Reshaping an antibody Fv against a Paenibacillus DUF2642 protein

The binder covered a surface of a DUF2642 domain-containing protein from Paenibacillus that spanned a helix, neighboring strands and the glycine-rich tail.

Target sequence: MSCKTQESLHDRAQRLLNQEALIVLGDDRELEGVILFMSSSCLVLRVCSDEVHLRVKIPFCKIREIFPGGGE

Starting antibody Fv: VH: DVQLVESGGGLVQPGGSRKLSCAASGFTFSDYYFHWVRQAPEKGLEWVAYINDDGSKKYYADTVKGRFTISRDNPKNTLFLQMTSLRSEDTAMYYCARSVSSKSGKFQIIYVWGAGTTVTVSS VL: DIQLTQSPASLAVSLGQRVTISCRASESVKYKNTNNLQWYQQKPGQPPKLLIYAADYVLSGVPARFSGSGSGTDFSLNIHPVEEDDIAMYFCQQNKKFPWTFGGGTKLEIK

The two are predicted to dock like this:
């Protein structure tokens, strides 16, 4: 089963390397964290959950939207 | 599936009061932050008020500060706007709006809008 | 408060043409690496709908003919080619700091 990547999502992730991002998955689940690393097919997000920092590998094809942090 | 439905609008005299409600469905209400945004006839959009997930933080536009109160009832999935000392310039369509962020103040982008409810302040 | 000035206030164009709508902020809306500026579309009789966030991030499901650009104080929404479905009001909005503010809006019509 192939996993096709939207080019715009890859570009967004590249612009947000080492920054806070909100990742909305195709099933509407949300993951908030810092984008640590990316490849052509996935990104790695550091997620804080109850004092635990987890590294989550997320294929781009499972991502619906990537939002940057902002505002004061 | 995600839906916001405003109610409680109508005609009110200057100096009067009105409480708007926004019923939410299709998502976990208590995880999200909310806004009220209004639009006067033939005018632009004006942000009115903000409330965070537990109601501990609230902000208001200067035009309504001291007269309007935003609140929420998380068990009932309902957002409110209590309006008092109403003026003719408060006449507008009032929209309930939800952010994209489910757990953080860092991602406050207005994303989901209700259909609105109209408040008309007239003698 | 951050004032947003949109131009033009209205315009009418032929199908297939390019439209550029300008939004200028009275002070920078950039915080860290993010331009805190959105574009909303409001079709007649409907609530606003988010099109573009953070200046140039086009929301999934929005047609590719929409794009955003700009940084700091000067921003643009571009529509090319314009289609009949694009008849609407367009608003820029900043979320850098409270109170959040909207531009005055731009009415797009097809002639």
């Amino acid at each position: 089963m192939s996993c096709k990547t939207q080019e715009s999502l890859h570009d967004r992730a590249q612009r947000l390397l080492n920054q806070e991002a909100l990742i909305v998955l195709g099933d509407d689940r949300e993951l908030e964290g810092v984008i640590l690393f990316m490849s052509s097919s996935c990104l790695v997000l550091r997620v804080c959950s109850d004092e635990v920092h987890l590294r989550v590998k997320i294929p781009f094809c499972k991502i619906r939207e990537i939002f940057p942090g902002g505002g004061e | 599936d995600v839906q916001l439905v405003e109610s409680g609008g109508g005609l009110v005299q200057p100096g009067g009061s009105r409480k708007l409600s926004c019923a939410a469905s299709g998502f976990t209400f208590s995880d999200y932050y909310f806004h009220w945004v209004r639009q006067a006839p033939e005018k632009g959009l004006e942000w009115v008020a903000y409330i965070n997930d537990d109601g501990s933080k609230k902000y208001y536009a200067d035009t309504v500060k001291g007269r309007f109160t935003i609140s929420r009832d998380n068990p009932k999935n309902t957002l409110f706007l209590q309006m008092t000392s109403l003026r003719s310039e408060d006449t507008a369509m009032y929209y309930c709006a939800r952010s994209v962020s489910s757990k953080s103040g860092k991602f406050q982008i207005i994303y989901v809008w209700g259909a609105g409810t109209t408040v008309t302040v007239s003698s | 408060d951050i004032q947003l000035t949109q131009s033009p206030a209205s315009l009418a164009v032929s199908l297939g043409q390019r439209v550029t709508i300008s939004c200028r902020a009275s002070e920078s809306v950039k915080y860290k690496n993010t331009n805190n500026l959105q574009w909303y579309q409001q079709k007649p009789g409907q609530p606003p709908k988010l099109l573009i966030y953070a200046a140039d991030y086009v929301l999934s499901g929005v047609p590719a003919r929409f794009s955003g650009s700009g940084s700091g104080t000067d921003f643009s929404l571009n529509i090319h080619p314009v289609e009949e479905d694009d008849i609407a009001m367009y608003f820029c909005q900043q979320n850098k700091k409270f109170p959040w503010t909207f531009g005055g809006g731009t009415k797009l019509e097809i002639k």

Residues marked HC or LC belong to the binder's heavy or light chain, and all others to the target; numbering is sequential along each chain. The structures were computed, so every binding effect is a prediction rather than a measurement. Each candidate was made from, and compared with, the best design so far, called the working design.

1. We began with isoleucine in place of LC Thr34 and proline in place of LC Leu59. The threonine had hydrogen-bonded to the Gly69 backbone, and the leucine had rested on Glu65 and Phe67. As long as both substitutions were included, the binder was predicted to underperform the starting design. No reliable pose emerged, leaving the cause open.

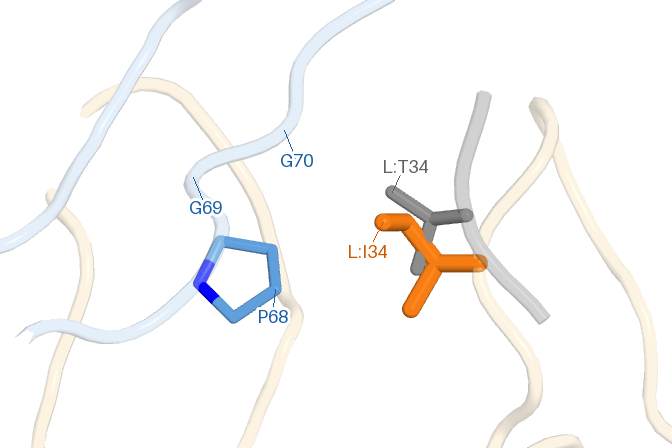
Isoleucine (orange) in place of LC Thr34 (gray), beside target Pro68, Gly69 and Gly70 (blue). Dashes in these pictures mark polar contacts in a single prediction; the text goes by what most predictions agree on, which may be fewer bonds.

2. Next came phenylalanine in place of HC Ser102 and alanine in place of LC Asn36, which had hydrogen-bonded to Glu30 and the Gly71 backbone, respectively. Our model estimated that the pair diminished binding. The pose was uncertain; neither new side chain can hydrogen-bond, which may have mattered.

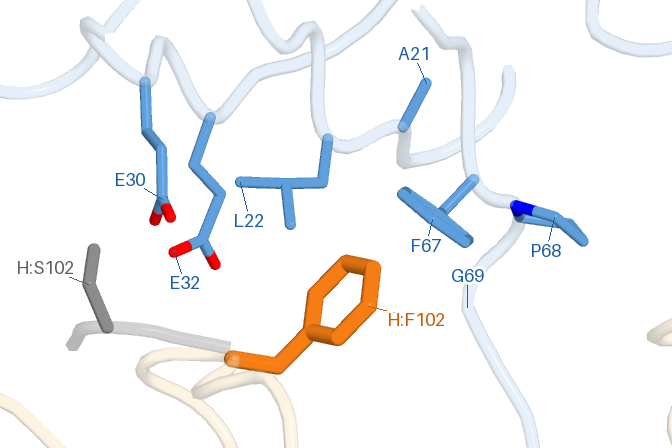
Phenylalanine in place of HC Ser102, laid onto the earlier pose, near Leu22, Glu30 and Phe67.

3. This candidate had alanine in place of LC Tyr31, which lay against Gly71 and Glu72, and methionine in place of LC Tyr57, which lay against Arg12 and Arg15. With these introduced, predicted affinity fell sharply. The binder could not be placed confidently, perhaps because two broad aromatic surfaces had gone at once.

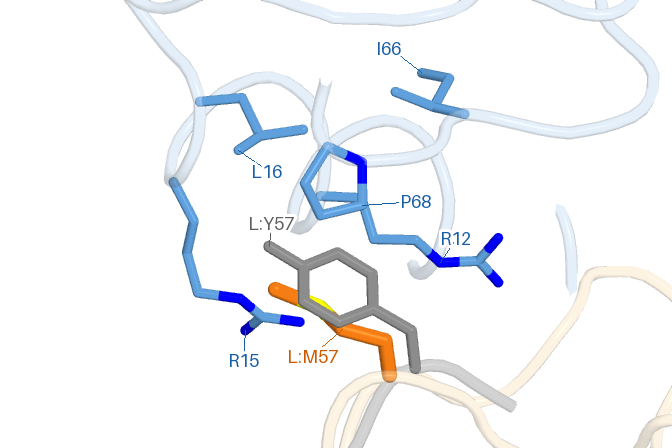
Methionine in place of LC Tyr57, near Arg12, Arg15 and Leu16.

4. We then had arginine in place of HC Ser102 and proline in place of HC Ser104, the hydrogen-bond partners of Glu30 and Glu32. As long as both were present, the binder was expected to trail the working design badly. There was no dependable pose. Arginine might suit an acidic surface, but proline could have distorted the loop.

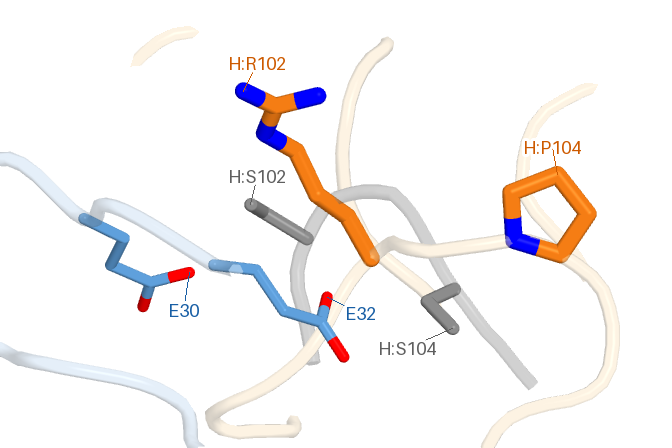
Arginine in place of HC Ser102 and proline in place of HC Ser104, near Glu30 and Glu32.

5. Here arginine stood in place of HC Tyr32, phenylalanine in place of HC Ser102, leucine in place of LC Val58, and arginine in place of LC Leu59. Both old HC residues had hydrogen-bonded to Glu30; the valine's backbone had bonded to Arg12, and the leucine had touched Glu65 and Phe67. Our model estimated that the set boosted binding greatly, and it became the working design.

HC Arg32 formed salt bridges with Asp28 and Glu30, while HC Arg98 also reached Asp28. HC Phe102 settled against Ala21, Leu22, Glu32, Pro68 and Gly69. LC Leu58 kept the backbone bond, and LC Arg59 only grazed the target. Matching charges and covering a nonpolar patch plausibly outweighed the bonds lost by HC Ser104 and HC Lys106. Yet the same phenylalanine had appeared in candidate 2, so its value apparently depended on its companions.

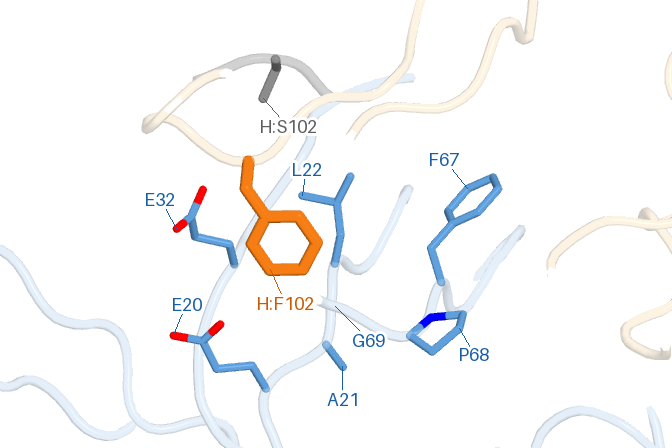
Phenylalanine in place of HC Ser102, with the old binder laid onto the new pose, near Ala21, Leu22 and Pro68.

6. The next substitutions were arginine in place of HC Tyr111, which touched Phe67 and hydrogen-bonded to Glu65, and tryptophan in place of LC Tyr57, which touched Arg12, Arg15 and Pro68. With them introduced, computed affinity dropped steeply. The arginine reached Asp28 but gave up Glu65 and sat near Arg64, where like charges probably repelled. The tryptophan traded Arg15 and Pro68 for Leu16 and Ile66.

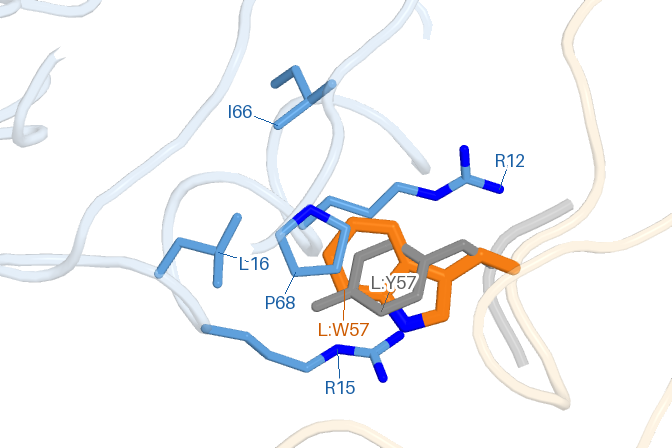
Tryptophan in place of LC Tyr57, near Arg12, Arg15, Leu16 and Ile66.

7. Proline in place of HC Arg98 came with asparagine in place of LC Ser60. The arginine had paired with Asp28; the serine had touched Arg64 and bonded to Glu65 through its backbone. As long as these were included, the binder was predicted to fall far short of the working design. Its pose was unresolved, though losing a salt bridge and constraining the base of the loop were plausible costs.

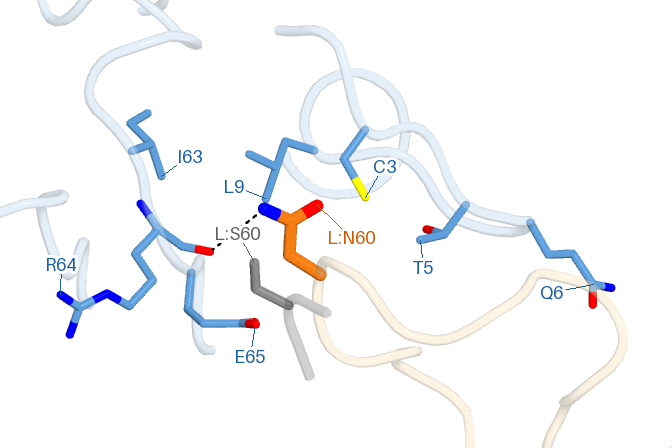
Asparagine in place of LC Ser60, near Leu9, Arg64 and Glu65.

8. Asparagine in place of LC Ser60, beside Arg64 and Glu65, returned with glutamine in place of LC Asp56, the salt-bridge partner of Arg15. Our model estimated that this combination weakened binding. The asparagine kept the Glu65 bond and added contacts with Leu9 and the Arg64 backbone. The neutral glutamine made no lasting contact, suggesting that the missing charge was the cost.

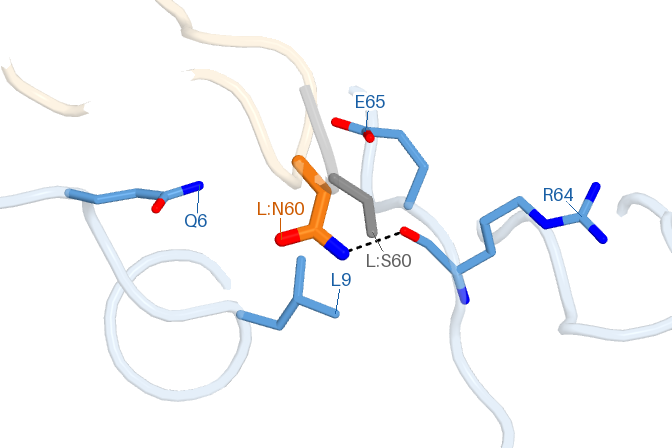
Asparagine in place of LC Ser60, with Gln6, Leu9, Arg64 and Glu65.

9. We moved to arginine in place of HC Ser101, whose backbone bonded to Glu30, and isoleucine in place of HC Phe107, which touched Gly69. With these introduced, predicted affinity fell. The isoleucine shifted to Gly70, while the arginine merely brushed Leu22, Glu30 and Glu32. It seemingly sacrificed the backbone bond without finding a salt bridge.

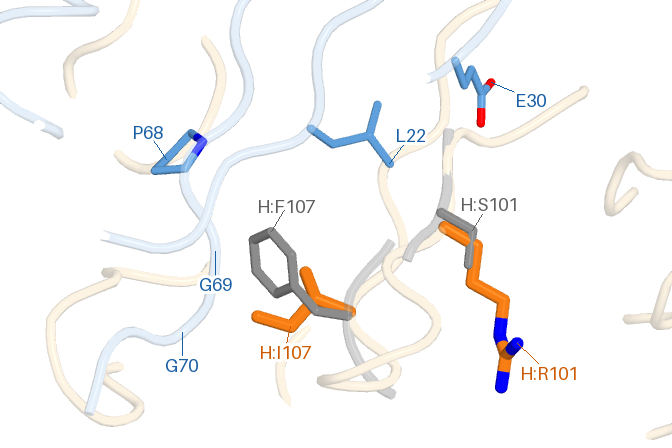
Isoleucine in place of HC Phe107 and arginine in place of HC Ser101, near Leu22, Glu30 and Gly69.

10. This candidate put serine in place of HC Arg32, which bridged Asp28 and Glu30, and leucine in place of LC Arg59, which hardly touched Arg12 and Glu65. As long as it carried both, the binder was expected to perform far below the working design. No trustworthy pose remained. Serine is short and uncharged, so the lost bridges were the likelier cause, although neither substitution was isolated.

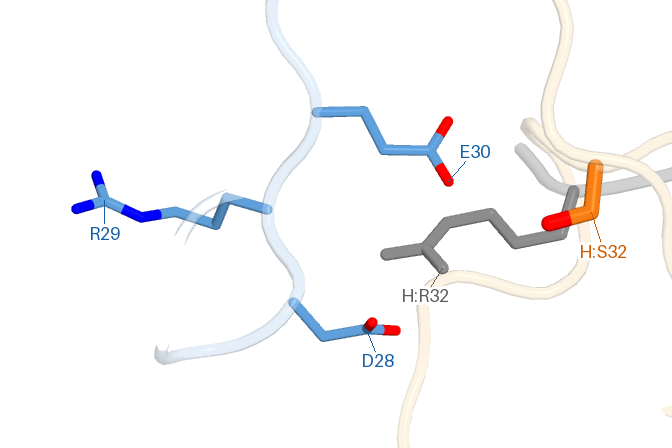
Serine in place of HC Arg32, near Asp28, Arg29 and Glu30.

11. Then came lysine in place of HC Ser101, with its backbone bond to Glu30, and threonine in place of LC Arg59, on the fringe of Arg12 and Glu65. Our model estimated that they reduced binding. Both new residues made only glancing contact, and HC Tyr111 lost Glu65. As in candidate 9, a long cation at HC position 101 cost the Glu30 bond, apparently without compensation.

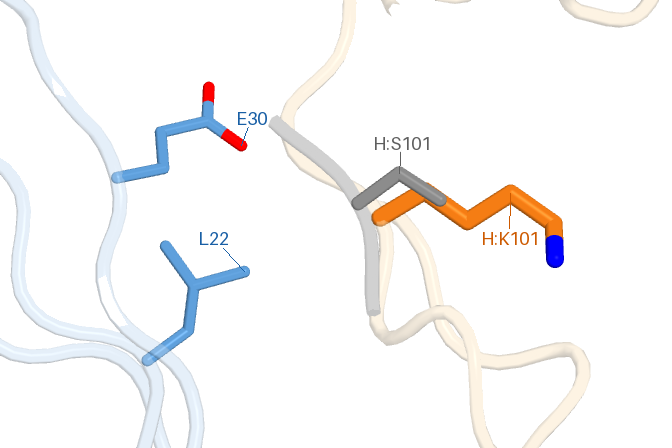
Lysine in place of HC Ser101, near Leu22 and Glu30.

12. Leucine in place of LC Tyr57, which touched Arg12, Arg15 and Pro68, accompanied valine in place of LC Leu58, whose backbone bonded to Arg12. With these introduced, modeled affinity declined. The valine preserved that bond, but the new leucine missed Arg15. A flat ring probably suited the two arginines better.

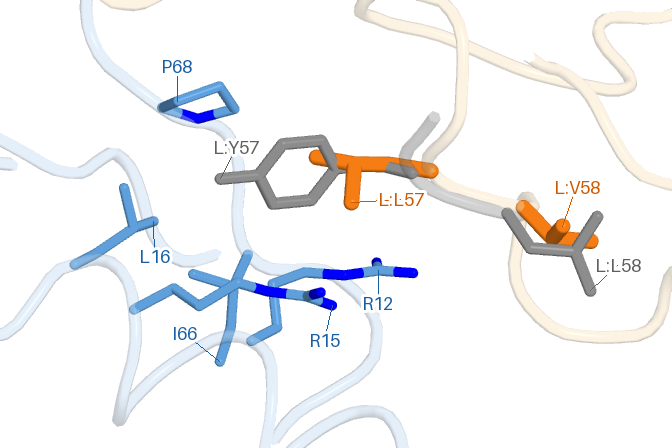
Leucine in place of LC Tyr57 and valine in place of LC Leu58, near Arg12, Arg15 and Pro68.

13. Isoleucine in place of HC Phe107, against Gly69, reappeared with glutamine in place of LC Leu58, the backbone partner of Arg12. As long as both were included, the binder was predicted to outbind the working design, which it replaced. Both contacts survived, and HC Phe102 gained Phe67 while HC Val100 lost Leu22. Those small shifts did not clearly explain the gain.

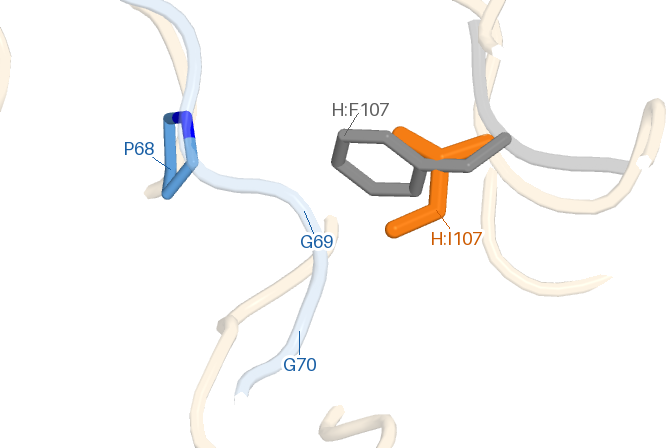
Isoleucine in place of HC Phe107, near Pro68, Gly69 and Gly70.

14. Next we had valine in place of HC Ile109, which touched Phe67, and valine in place of LC Thr34, which touched Pro68 and hydrogen-bonded to the Gly70 backbone. Our model estimated that these boosted binding, and both were carried forward. The valines kept the packing without that hydrogen bond. HC Val100 gained Leu22 and Val24, and LC Lys32 bonded to Gly71, perhaps reflecting a snugger fit.

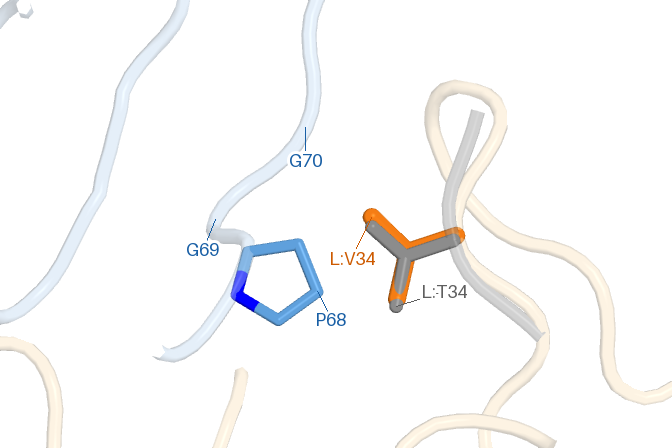
Valine in place of LC Thr34, near Pro68, Gly69 and Gly70.

15. Leucine in place of LC Asn36 and phenylalanine in place of LC Trp100 changed two residues then lacking steady target contact. With them introduced, predicted affinity rose, giving a new working design. Neither engaged the target, but LC Asn33 gained hydrogen bonds to Gln19 and the Gly71 backbone as a few other contacts lapsed. The benefit was presumably indirect, through loop positioning.

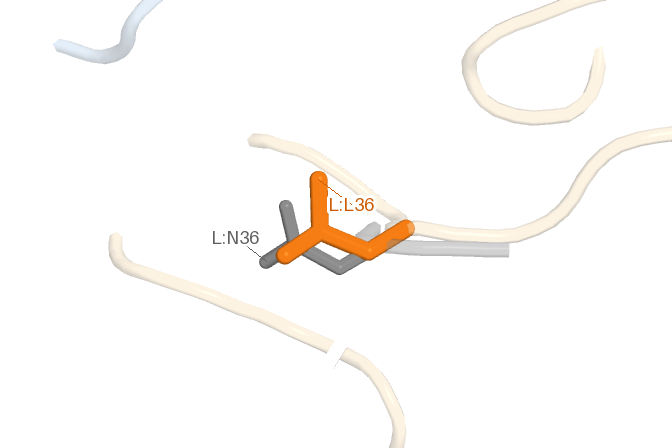
Leucine in place of LC Asn36, with no target residue close enough to draw.

16. This candidate combined lysine in place of HC Phe102, arginine in place of LC Lys32, serine in place of LC Asp56, and valine in place of LC Ser60. The old residues had contacted, in order, the patch around Leu22 and Phe67, Gly70, Arg15, and Arg64 with Glu65. As long as all four were included, the binder was expected to lag far behind the working design.

The new lysine paired with Glu20 and the arginine with Glu72, while the valine kept the Glu65 backbone bond. However, the lysine lost Ala21, Phe67 and Pro68, and the serine lost Arg15. The new salt bridges apparently could not repay those losses.

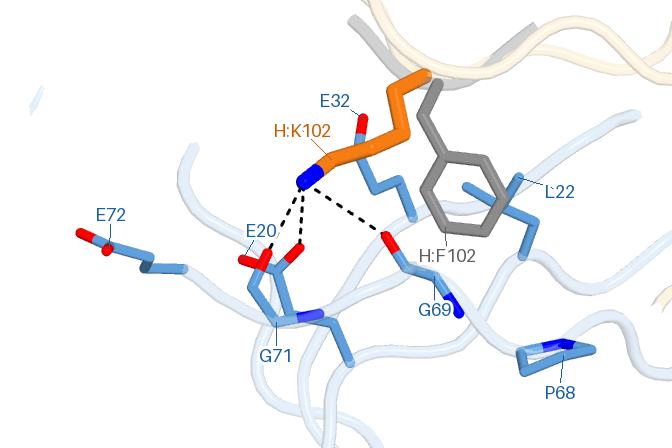
Lysine in place of HC Phe102, near Glu20, Leu22 and Glu32.

17. Asparagine in place of HC Arg98, the partner of Asp28, came with tyrosine in place of HC Ser101, by then only skimming Leu22, Glu30 and Glu32. Our model estimated that they diminished binding severely. The tyrosine remained marginal, the asparagine made no stable contact, and HC Arg32 also lost its bridge to Asp28. The two arginines may have worked as a unit.

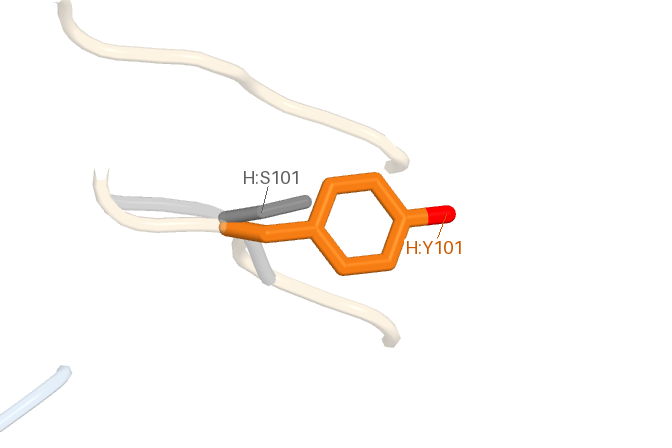
Tyrosine in place of HC Ser101, with no target residue close enough to draw.

18. Here tryptophan stood in place of HC Phe27, methionine in place of both HC Arg98 and HC Phe102, and histidine in place of LC Tyr53. The first had grazed Asp28, the second had paired with it, and the third had covered the Leu22 patch. The tyrosine had hydrogen-bonded to Arg12, Glu65 and Ile66 and touched Phe67 and Pro68. With these introduced, computed affinity fell steeply.

The tryptophan hydrogen-bonded to Asp28, but both salt bridges to that residue vanished. HC Met102 missed Phe67 and Pro68, and the histidine retained only Phe67. Several anchors probably weakened together.

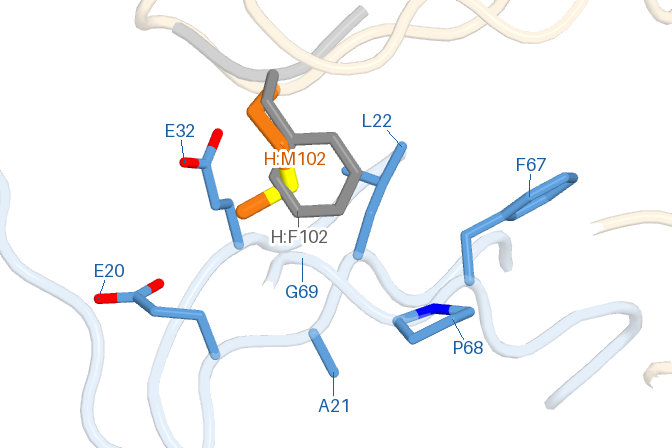
Methionine in place of HC Phe102, near Ala21, Leu22, Phe67 and Pro68.

The best design overall was candidate 15, which accumulated the substitutions of candidates 5, 13, 14 and 15. It had a confidently modeled interface and was predicted to bind far better than the starting design.

Final sequence: VH: DVQLVESGGGLVQPGGSRKLSCAASGFTFSDRYFHWVRQAPEKGLEWVAYINDDGSKKYYADTVKGRFTISRDNPKNTLFLQMTSLRSEDTAMYYCARSVSFKSGKIQVIYVWGAGTTVTVSS VL: DIQLTQSPASLAVSLGQRVTISCRASESVKYKNVNLLQWYQQKPGQPPKLLIYAADYQRSGVPARFSGSGSGTDFSLNIHPVEEDDIAMYFCQQNKKFPFTFGGGTKLEIK

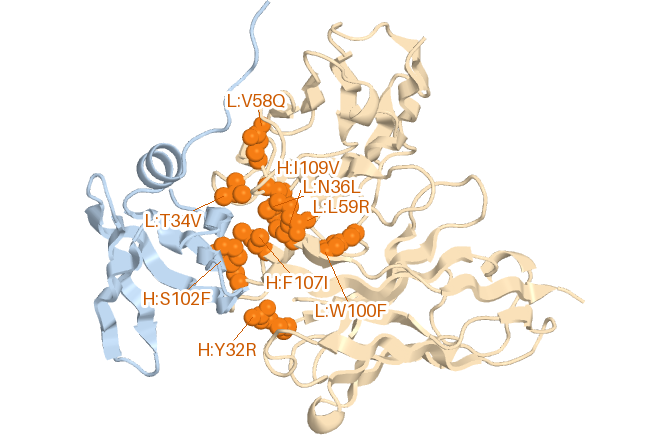
The final complex, with the target pale blue, the binder pale orange and side chains differing from the start as orange spheres.

What, then, did this target want? Substitutions always came in groups, so the preferences are inferred. The predictions favored arginines at HC positions 32 and 98 facing the acidic Asp28 and Glu30 patch, and aspartate at LC position 56 facing Arg15. Between those charged anchors they favored aromatic rings: HC Phe102 over Leu22, Phe67 and Pro68, HC Tyr111 and LC Tyr53 sharing Glu65 and Phe67, and LC Tyr57 against the helix arginines. Compact nonpolar side chains suited HC positions 107 and 109 and LC position 34. LC positions 58 and 60 hydrogen-bonded through their backbones, with glutamine and serine in the best design.

The predictions argued against removing the charged anchors, replacing those rings, enlarging HC Ser101, placing a cation near Arg64, or putting proline in the contact loops. New salt bridges did not rescue candidates that gave up established contacts.